Designing a nanobody against a GNAT family acetyltransferase

Our target is a GNAT family acetyltransferase from Alloprevotella, or possibly one domain of it. The site combines its N-terminal strands with a neighbouring helix.

Target sequence: MLSIQTTDDGKTGAFKLLIDNEEVGIMEFHWENPDVFVITHTEVSPEHKGEGLGKELLAAAVDYARQKGKKIRPRCSFVELYFTRYAEQYKDVAI

Starting nanobody: EVQLVESGGGLVQPGGSLTLSCAASGFTFSTYNMAWYRQAPGKKRELVAGVFVLGATYYMDSVKGRFTISRDNAKNSVYLQMNSLRAEDTAVYYCAALPPTITSEDEAYWGQGTLVTVSS

The two are predicted to dock like this:
């Protein structure tokens, strides 16, 4: 099973990358207000670093924001880097 | 109608190579994670390799360095290059399309399988 599990209780949430019953990556967030969520932590297990899993997590977070018409405030180094380096690509969701 | 059609299976000697192909239709291919599973007689089906929507890959330990999964979204296809084949790789190989997020409403799609036999 290859999937990203999204949890969101209206205050906090996460995108969890699962491979065959194992969580191998996570991107954590909380809602700053009803329109903006803040990504505070991104982690990929050491065995899988450099394999593009962080980008898969970011893609899930961006799709979630786009589907809901919401914005993302980056507060972890991974998402900050991507929103700066690829600003035009994320312009519709980045604050 | 969703279809996943595997091809490329066959009989090969140990140390040989095969390329499996899976052609997909009836769904938005580019939004699904794709995987190859295999099942040997009397054994449970196991995940062999997977490729996420943006191209990140996964391999089970016993095939790392020998197998390569890839996808071509323009052709709605996923491939498994199998090198240095061993007798333990003998199985029916299944292409699977896995929904990118877990929900109670989404289903995996499965092909009918292609047989790979590694024998002297």
């Amino acid at each position: 099973m290859l999937s990203i599990q999204t949890t969101d209780d209206g205050k906090t949430g996460a995108f969890k990358l699962l491979i065959d019953n194992e969580e191998v990556g996570i991107m954590e967030f909380h809602w700053e207000n009803p329109d903006v969520f803040v990504i505070t932590h991104t982690e990929v297990s050491p065995e899988h670093k450099g394999e593009g899993l962080g980008k898969e997590l970011l893609a899930a977070a961006v799709d979630y924001a786009r589907q809901k018409g919401k914005k993302i405030r980056p507060r972890c180094s991974f998402v900050e880097l991507y929103f700066t380096r690829y600003a035009e690509q994320y312009k519709d969701v980045a604050i | 109608e969703v279809q996943l059609v595997e091809s490329g299976g066959g009989l090969v000697q140990p140390g040989g190579s095969l390329t499996l192909s899976c052609a997909a239709s009836g769904f938005t291919f580019s939004t699904y994670n794709m995987a190859w599973y295999r099942q040997a007689p009397g054994k449970k089906r196991e995940l062999v390799a997977g490729v996420f929507v943006l191209g990140a890959t996964y391999y089970m330990d016993s095939v790392k360095g020998r197998f390569t999964i890839s996808r071509d979204n323009a052709k709605n296809s996923v491939y498994l290059q199998m090198n240095s084949l061993r007798a333990e790789d003998t199985a029916v190989y299944y292409c699977a399309a896995l929904p990118p997020t877990i929900t109670s409403e989404d289903e995996a799609y499965w092909g009918q399988g292609t047989l790979v036999t590694v024998s002297s």

All structures and binding effects here are computed predictions, not laboratory measurements. Numbering is sequential along each chain.

At the start, the nanobody's CDR2 sets Phe52 between the target's strands and helix, and Leu54 against the helix. Its Asn33, Leu47 and Leu98 gather around target Leu2, while CDR3 runs beside the first strand. Each mutant edits the parent sequence, meaning the best nanobody so far, and is judged against it.

1. Could Ile102Val, in CDR3, weaken the interaction with the target? Unlikely; predicted binding stays similar, and the parent sequence stands. Isoleucine rests on target Ser3, whereas the shorter valine touches Gln5 and makes a backbone hydrogen bond with Ile4, apparently an even trade.

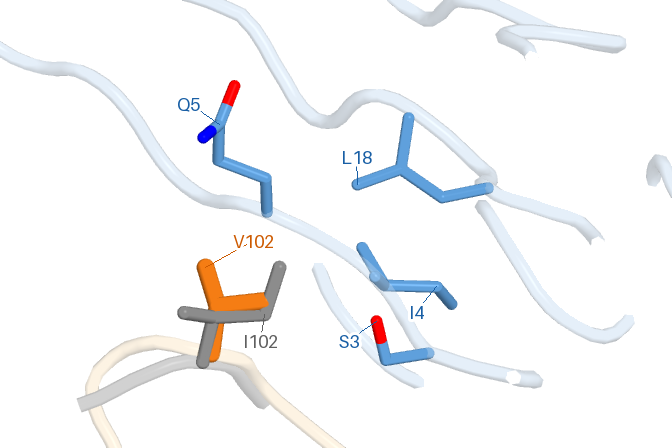
Ile102Val near target Ser3, Ile4 and Gln5, with the old side chain gray, the new one orange and target residues blue. Each close-up shows one of several predicted models, with close polar atoms joined by dashes; the text goes by what most predictions agree on, which may be fewer bonds.

2. What's the likely effect of Leu54Asp, in CDR2? A large predicted loss in binding. Leucine lies against Lys55, Glu56 and Ala59 of the target helix, its backbone hydrogen-bonded to Glu56. The mutant cannot be placed reliably, plausibly because aspartate removes nonpolar surface and brings a negative charge beside that glutamate.

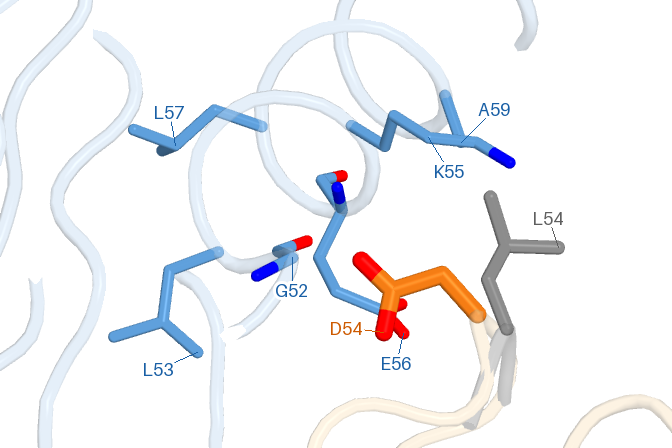
Leu54Asp overlaid on the parent pose, near target Lys55, Glu56 and Ala59.

3. Would we anticipate that Ile102Arg binds less well than the parent sequence? No, comparable binding is expected, so isoleucine stays. Arginine keeps the contact with target Ser3, pairs its backbone with Ile4 and hydrogen-bonds to Asn21. Additional polar contacts need not pay, perhaps because they must displace water and restrain a flexible side chain.

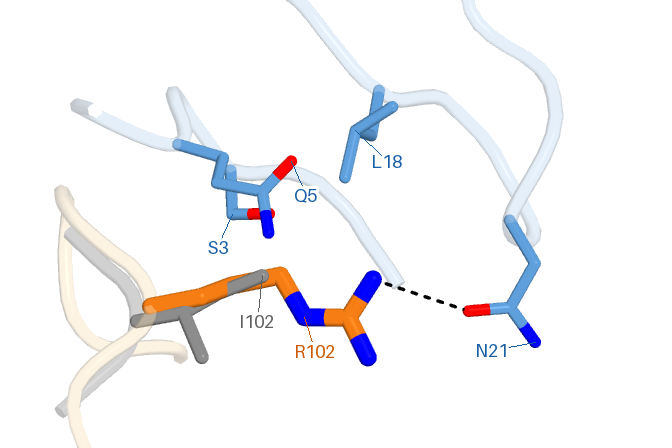
Ile102Arg with target Ser3, Gln5, Leu18 and Asn21.

4. Could Phe52Tyr, in CDR2, weaken the interaction? Yes, it is predicted to weaken it greatly. Phenylalanine nestles among target Leu2, Leu17, Ile19, Leu53 and Glu56, and with tyrosine no dependable complex emerges. The added hydroxyl probably lacks either room or a partner in this mostly hydrophobic pocket.

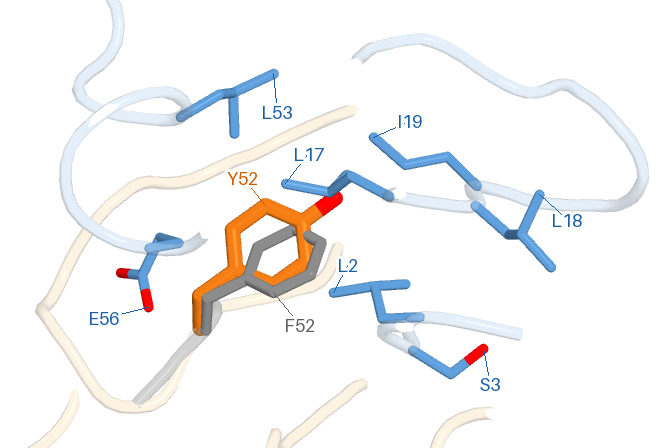
Phe52Tyr overlaid on the parent pose, among target Leu2, Leu17, Ile19 and Leu53.

5. What should we expect from Ile102Asp? Much weaker predicted binding. Where isoleucine touches target Ser3, aspartate leaves the nanobody without a convincing placement. Since valine and arginine are both tolerated, the negative charge is a reasonable suspect, with target Asp20 nearby.

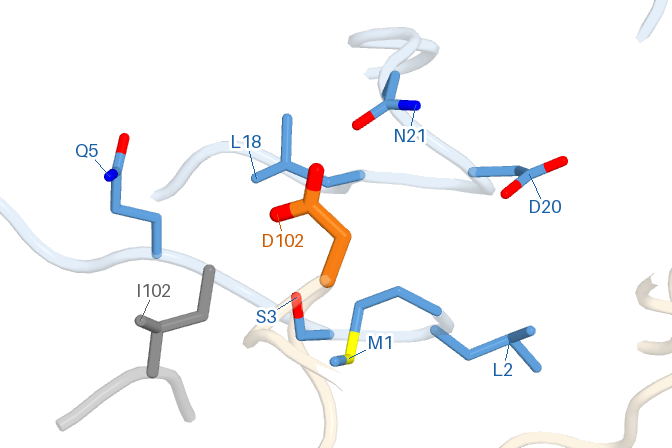
Ile102Asp overlaid on the parent pose, near target Ser3, Asp20 and Asn21.

6. Would one expect Pro100Arg, in CDR3, to bind less well than the parent sequence? No; far better binding is predicted, and this mutant becomes the parent sequence. Arginine preserves proline's backbone hydrogen bond with target Ile4 and adds a salt bridge to Asp63, which plausibly helps by tying CDR3 to both strand and helix. Elsewhere, nanobody Pro99 gains a backbone hydrogen bond to target Ser3, while nanobody Leu47 loses touch with target Leu2.

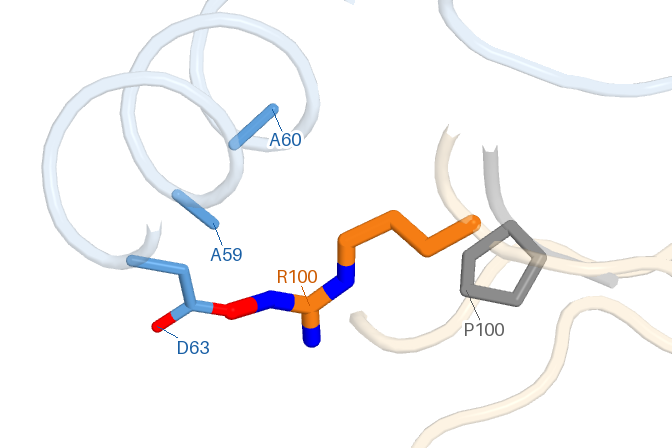
Pro100Arg with target Ala59, Ala60 and Asp63.

7. Could Tyr58Arg, in CDR2, loosen the complex? Yes, modelled binding falls sharply. Tyrosine leans on target Ile19; arginine does too, and also touches and hydrogen-bonds to His48. These contacts do not explain the loss, although a flat ring may cover the isoleucine better than a flexible, charged chain.

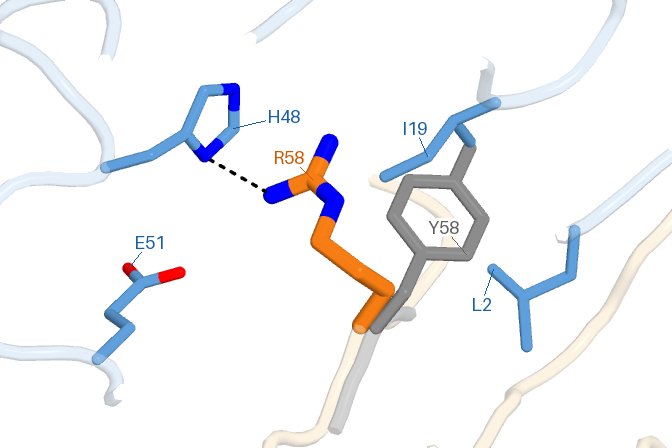
Tyr58Arg with target Ile19, His48 and Glu51.

8. What's the likely effect of Phe52Asn? A severe loss in predicted binding. The ring that fills the pocket around target Leu17, Ile19 and Leu53 is gone, and no trustworthy arrangement remains. Asparagine is small and polar, so it would presumably leave those greasy side chains poorly covered.

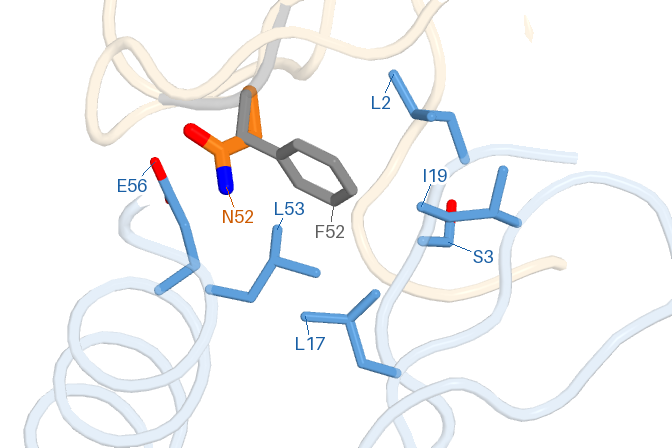
Phe52Asn overlaid on the parent pose, among target Leu2, Leu17, Ile19 and Leu53.

9. Is Leu98Asn, in CDR3, expected to bind the target less well? Yes, its predicted binding is far weaker. In the parent sequence, leucine sits against target Leu2. Asparagine holds no lasting contact, and the nanobody docks differently, suggesting that nonpolar packing here helps set its orientation.

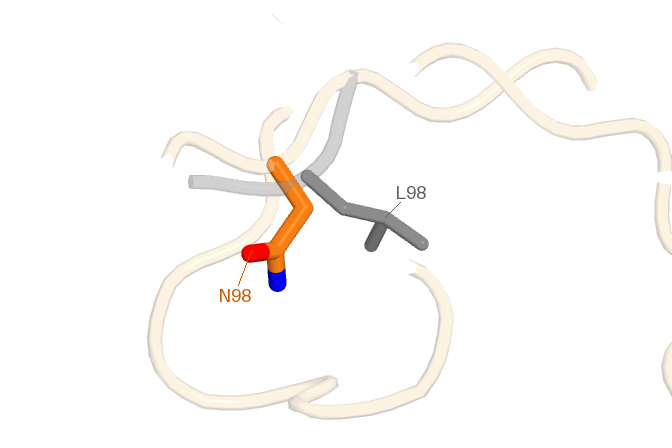
Leu98Asn, with the parent nanobody overlaid on the mutant's pose.

10. Could Pro99Ser, in CDR3, weaken the interaction? Yes, the predicted weakening is large. Proline's backbone hydrogen-bonds to target Ser3, but serine's bonds to target Arg73 in a different binding arrangement. Because proline restricts backbone rotation, it may be holding the loop in a shape that fits the first strand.

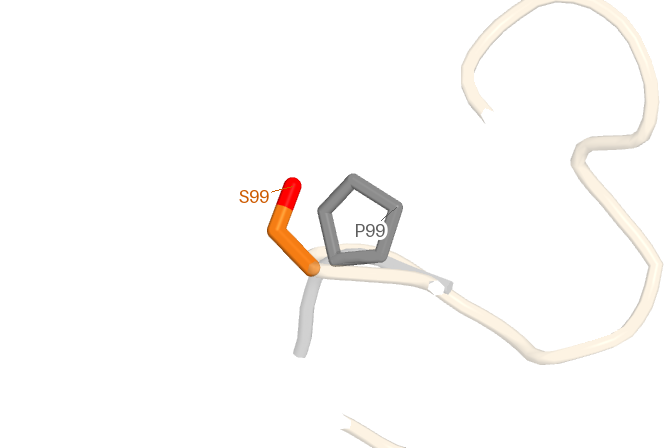
Pro99Ser, with the parent nanobody overlaid on the mutant's pose.

11. What should we expect from Leu98Phe? A large predicted gain in binding, so the edit joins Arg100 in the parent sequence. Leucine at this stage touches only target Leu2, while phenylalanine spans Met1 and Leu2. Nanobody Tyr37 also gains a hydrogen bond to target Asp20, and nanobody Leu47 and Tyr58 pick up target Leu2 and His48, respectively. Taken with the asparagine result, this suggests that the target's N-terminus rewards a broad hydrophobic surface.

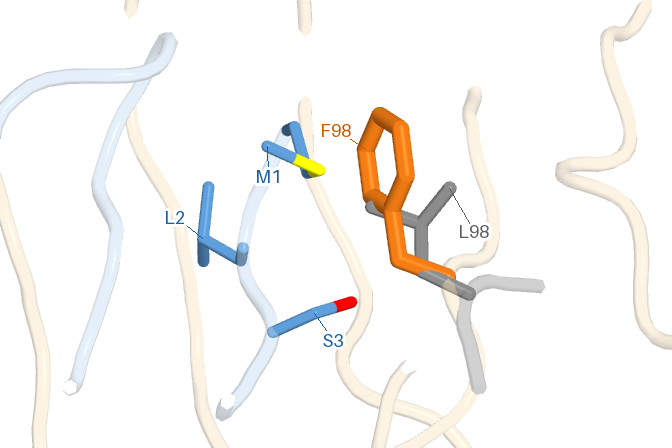
Leu98Phe with target Met1, Leu2 and Ser3.

12. Would one expect Leu54Ile to bind less well than the parent sequence? Yes, it is predicted to bind more weakly. Isoleucine retains leucine's contacts with target Lys55, Glu56 and Ala59, so these offer no explanation. However, nanobody Arg100 loses its salt bridge to target Asp63; branching closer to the backbone may shift how the nanobody sits on the helix.

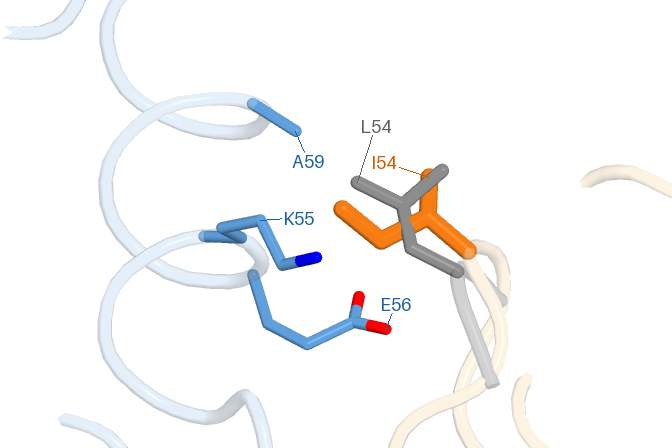
Leu54Ile with target Lys55, Glu56 and Ala59.

13. Could Asn33Leu, in CDR1, loosen the complex? Yes, computed binding is much poorer. Asparagine touches target Leu2 and hydrogen-bonds to its backbone; leucine touches Leu2 and Ser3, but its side chain cannot make that bond. Nanobody Tyr37, Tyr58 and Pro99 also lose contacts, while Val53 and Arg100 gain others. The asparagine's bond probably helps keep the surfaces aligned.

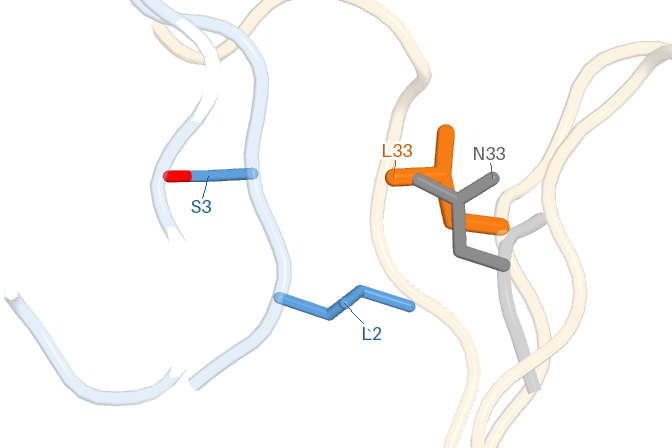
Asn33Leu with target Leu2 and Ser3.

14. What's the likely effect of Leu54Ser? A predicted loss in binding. Serine adds a hydrogen bond to target Glu56 but gives up leucine's packing against Lys55 and Ala59, and nanobody Gly55 and Ala56 lose their backbone bonds to that glutamate. New salt bridges, from nanobody Lys64 to target Glu51 and nanobody Arg100 to target Glu56, apparently cannot compensate.

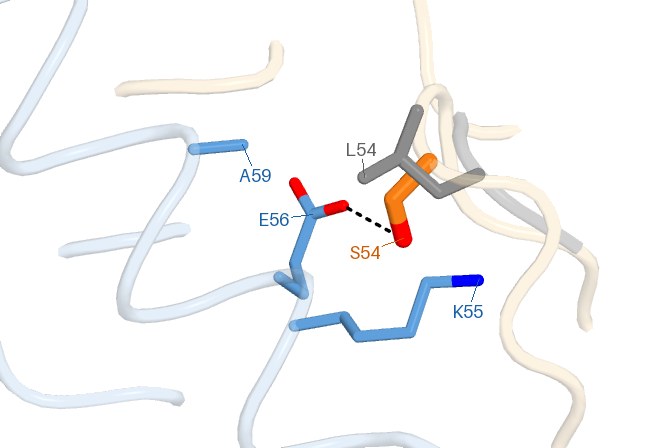
Leu54Ser with target Lys55, Glu56 and Ala59.

15. Is Leu54Thr expected to bind less well than the parent sequence? Yes, its modelled binding is weaker. Threonine touches and hydrogen-bonds to target Glu56 without reaching Lys55 or Ala59, and the backbone bonds from nanobody positions 54 to 56 disappear. As with serine, a small polar group seems a poor substitute for leucine's fit against the helix.

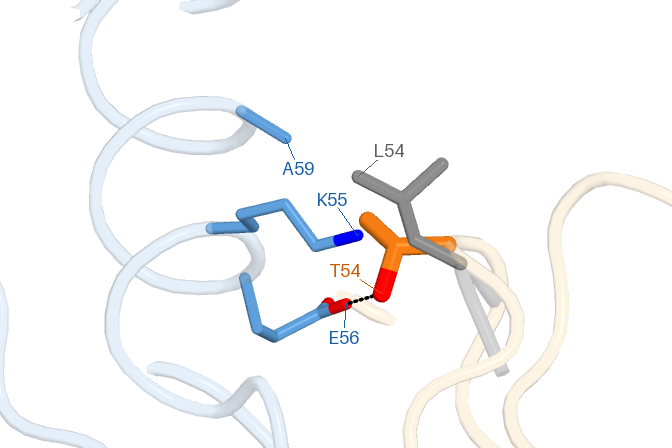
Leu54Thr with target Lys55, Glu56 and Ala59.

16. Could Val53Ser, in CDR2, weaken the interaction? Unlikely; modelled binding is about the same, and valine stays. Valine only grazes target Glu56, whereas serine hydrogen-bonds to it, and nanobody Arg100 gains contact with target Ala59. The new bond may be worth little more than the bonds to water it replaces.

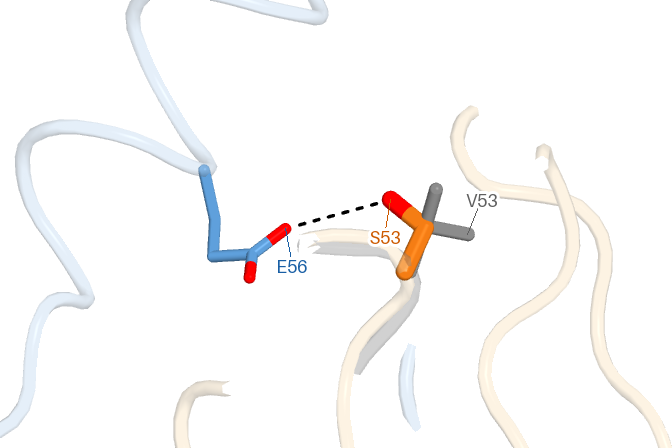
Val53Ser with target Glu56.

17. What should we expect from Ile102Val, now alongside Phe98 and Arg100? No real change in predicted binding, so the parent sequence stands. Both residues touch target Ser3 and Gln5 and pair with the backbone of Ile4. Isoleucine's extra carbon appears dispensable.

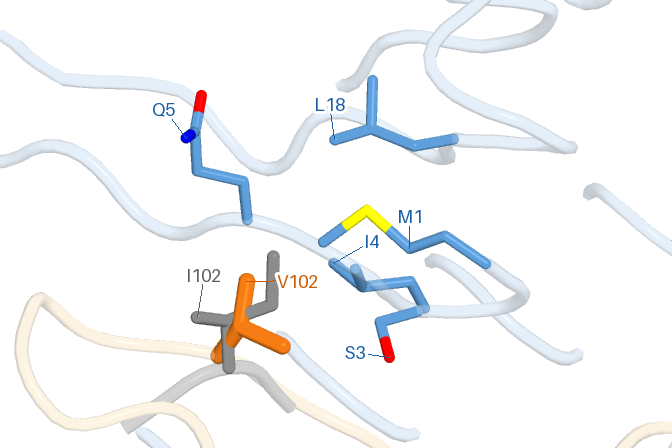
Ile102Val with target Ser3, Ile4 and Gln5.

18. Would one expect Phe52Arg to bind less well than the parent sequence? Yes, it is predicted to bind far less well. Phenylalanine's seat among target Leu2, Leu17, Ile19 and Leu53 gives way to an uncertain placement. Burying a charge is costly, and the tyrosine, asparagine and arginine results together suggest a pocket that disfavors polar groups.

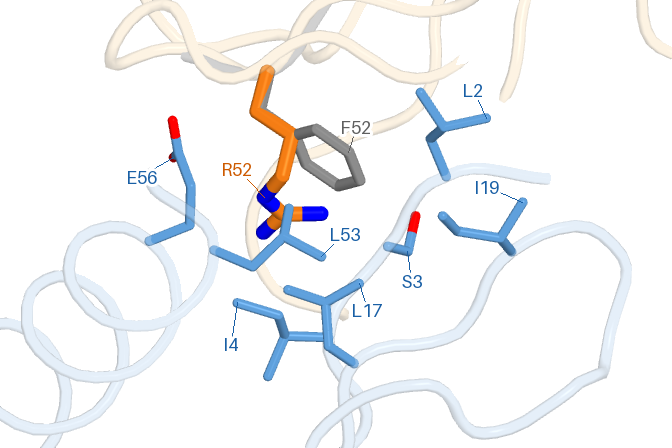
Phe52Arg overlaid on the parent pose, among target Leu2, Leu17, Ile19 and Leu53.

19. Could Arg100Ile weaken the interaction? Yes, predicted binding drops steeply. Isoleucine rests on target Ala59 and Ala60 but lacks arginine's salt bridge to Asp63 and backbone bond with Ile4. Nanobody Tyr37, Leu47 and Tyr58 also lose contacts, although Val53 gains a backbone bond to target Glu56. Nonpolar packing seems unable to replace the link between strand and helix.

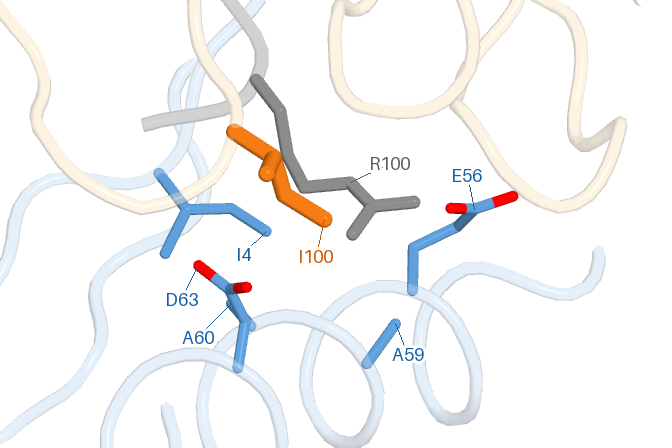
Arg100Ile with target Ile4, Ala59, Ala60 and Asp63.

The best design overall carries Leu98Phe and Pro100Arg. It is predicted to bind far better than the starting nanobody, with a confidently modelled interface.

Final nanobody: EVQLVESGGGLVQPGGSLTLSCAASGFTFSTYNMAWYRQAPGKKRELVAGVFVLGATYYMDSVKGRFTISRDNAKNSVYLQMNSLRAEDTAVYYCAAFPRTITSEDEAYWGQGTLVTVSS

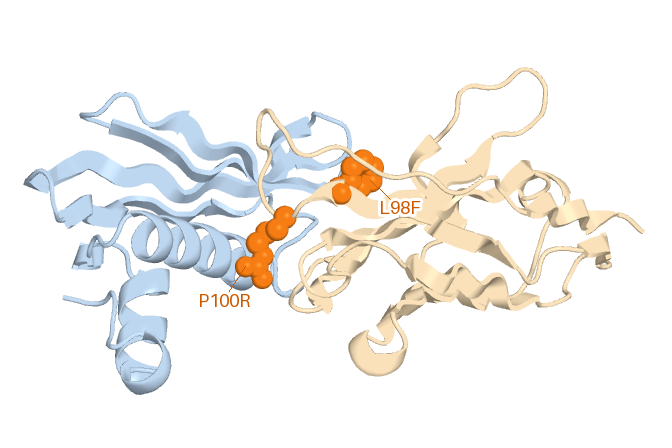
The final complex, with the target pale blue, the nanobody pale orange and side chains that differ from the start as orange spheres.

So what does this target want from a binder? The predictions favor a hydrophobic centre: binder Phe52 in the pocket between strands and helix, binder Phe98 over target Met1 and Leu2, and binder Leu54 on the helix, where the CDR2 backbone bonds to target Glu56. Around it, they favor the binder's Arg100 reaching target Asp63, its Asn33 bonding to the backbone of target Leu2, its Tyr58 covering target Ile19, and its Pro99 beside the first strand.

The predictions leave some freedom at binder position 53, which accepts serine, and at 102, which accepts valine or arginine but not aspartate. They argue against polar or charged replacements at 52, 54 and 98, against arginine at 58 or serine at 99, and against exchanging the polar contacts at 33 and 100 for hydrophobic ones. Even modest edits such as Phe52Tyr and Leu54Ile carry a predicted cost, and an added hydrogen bond is no guarantee of a predicted gain.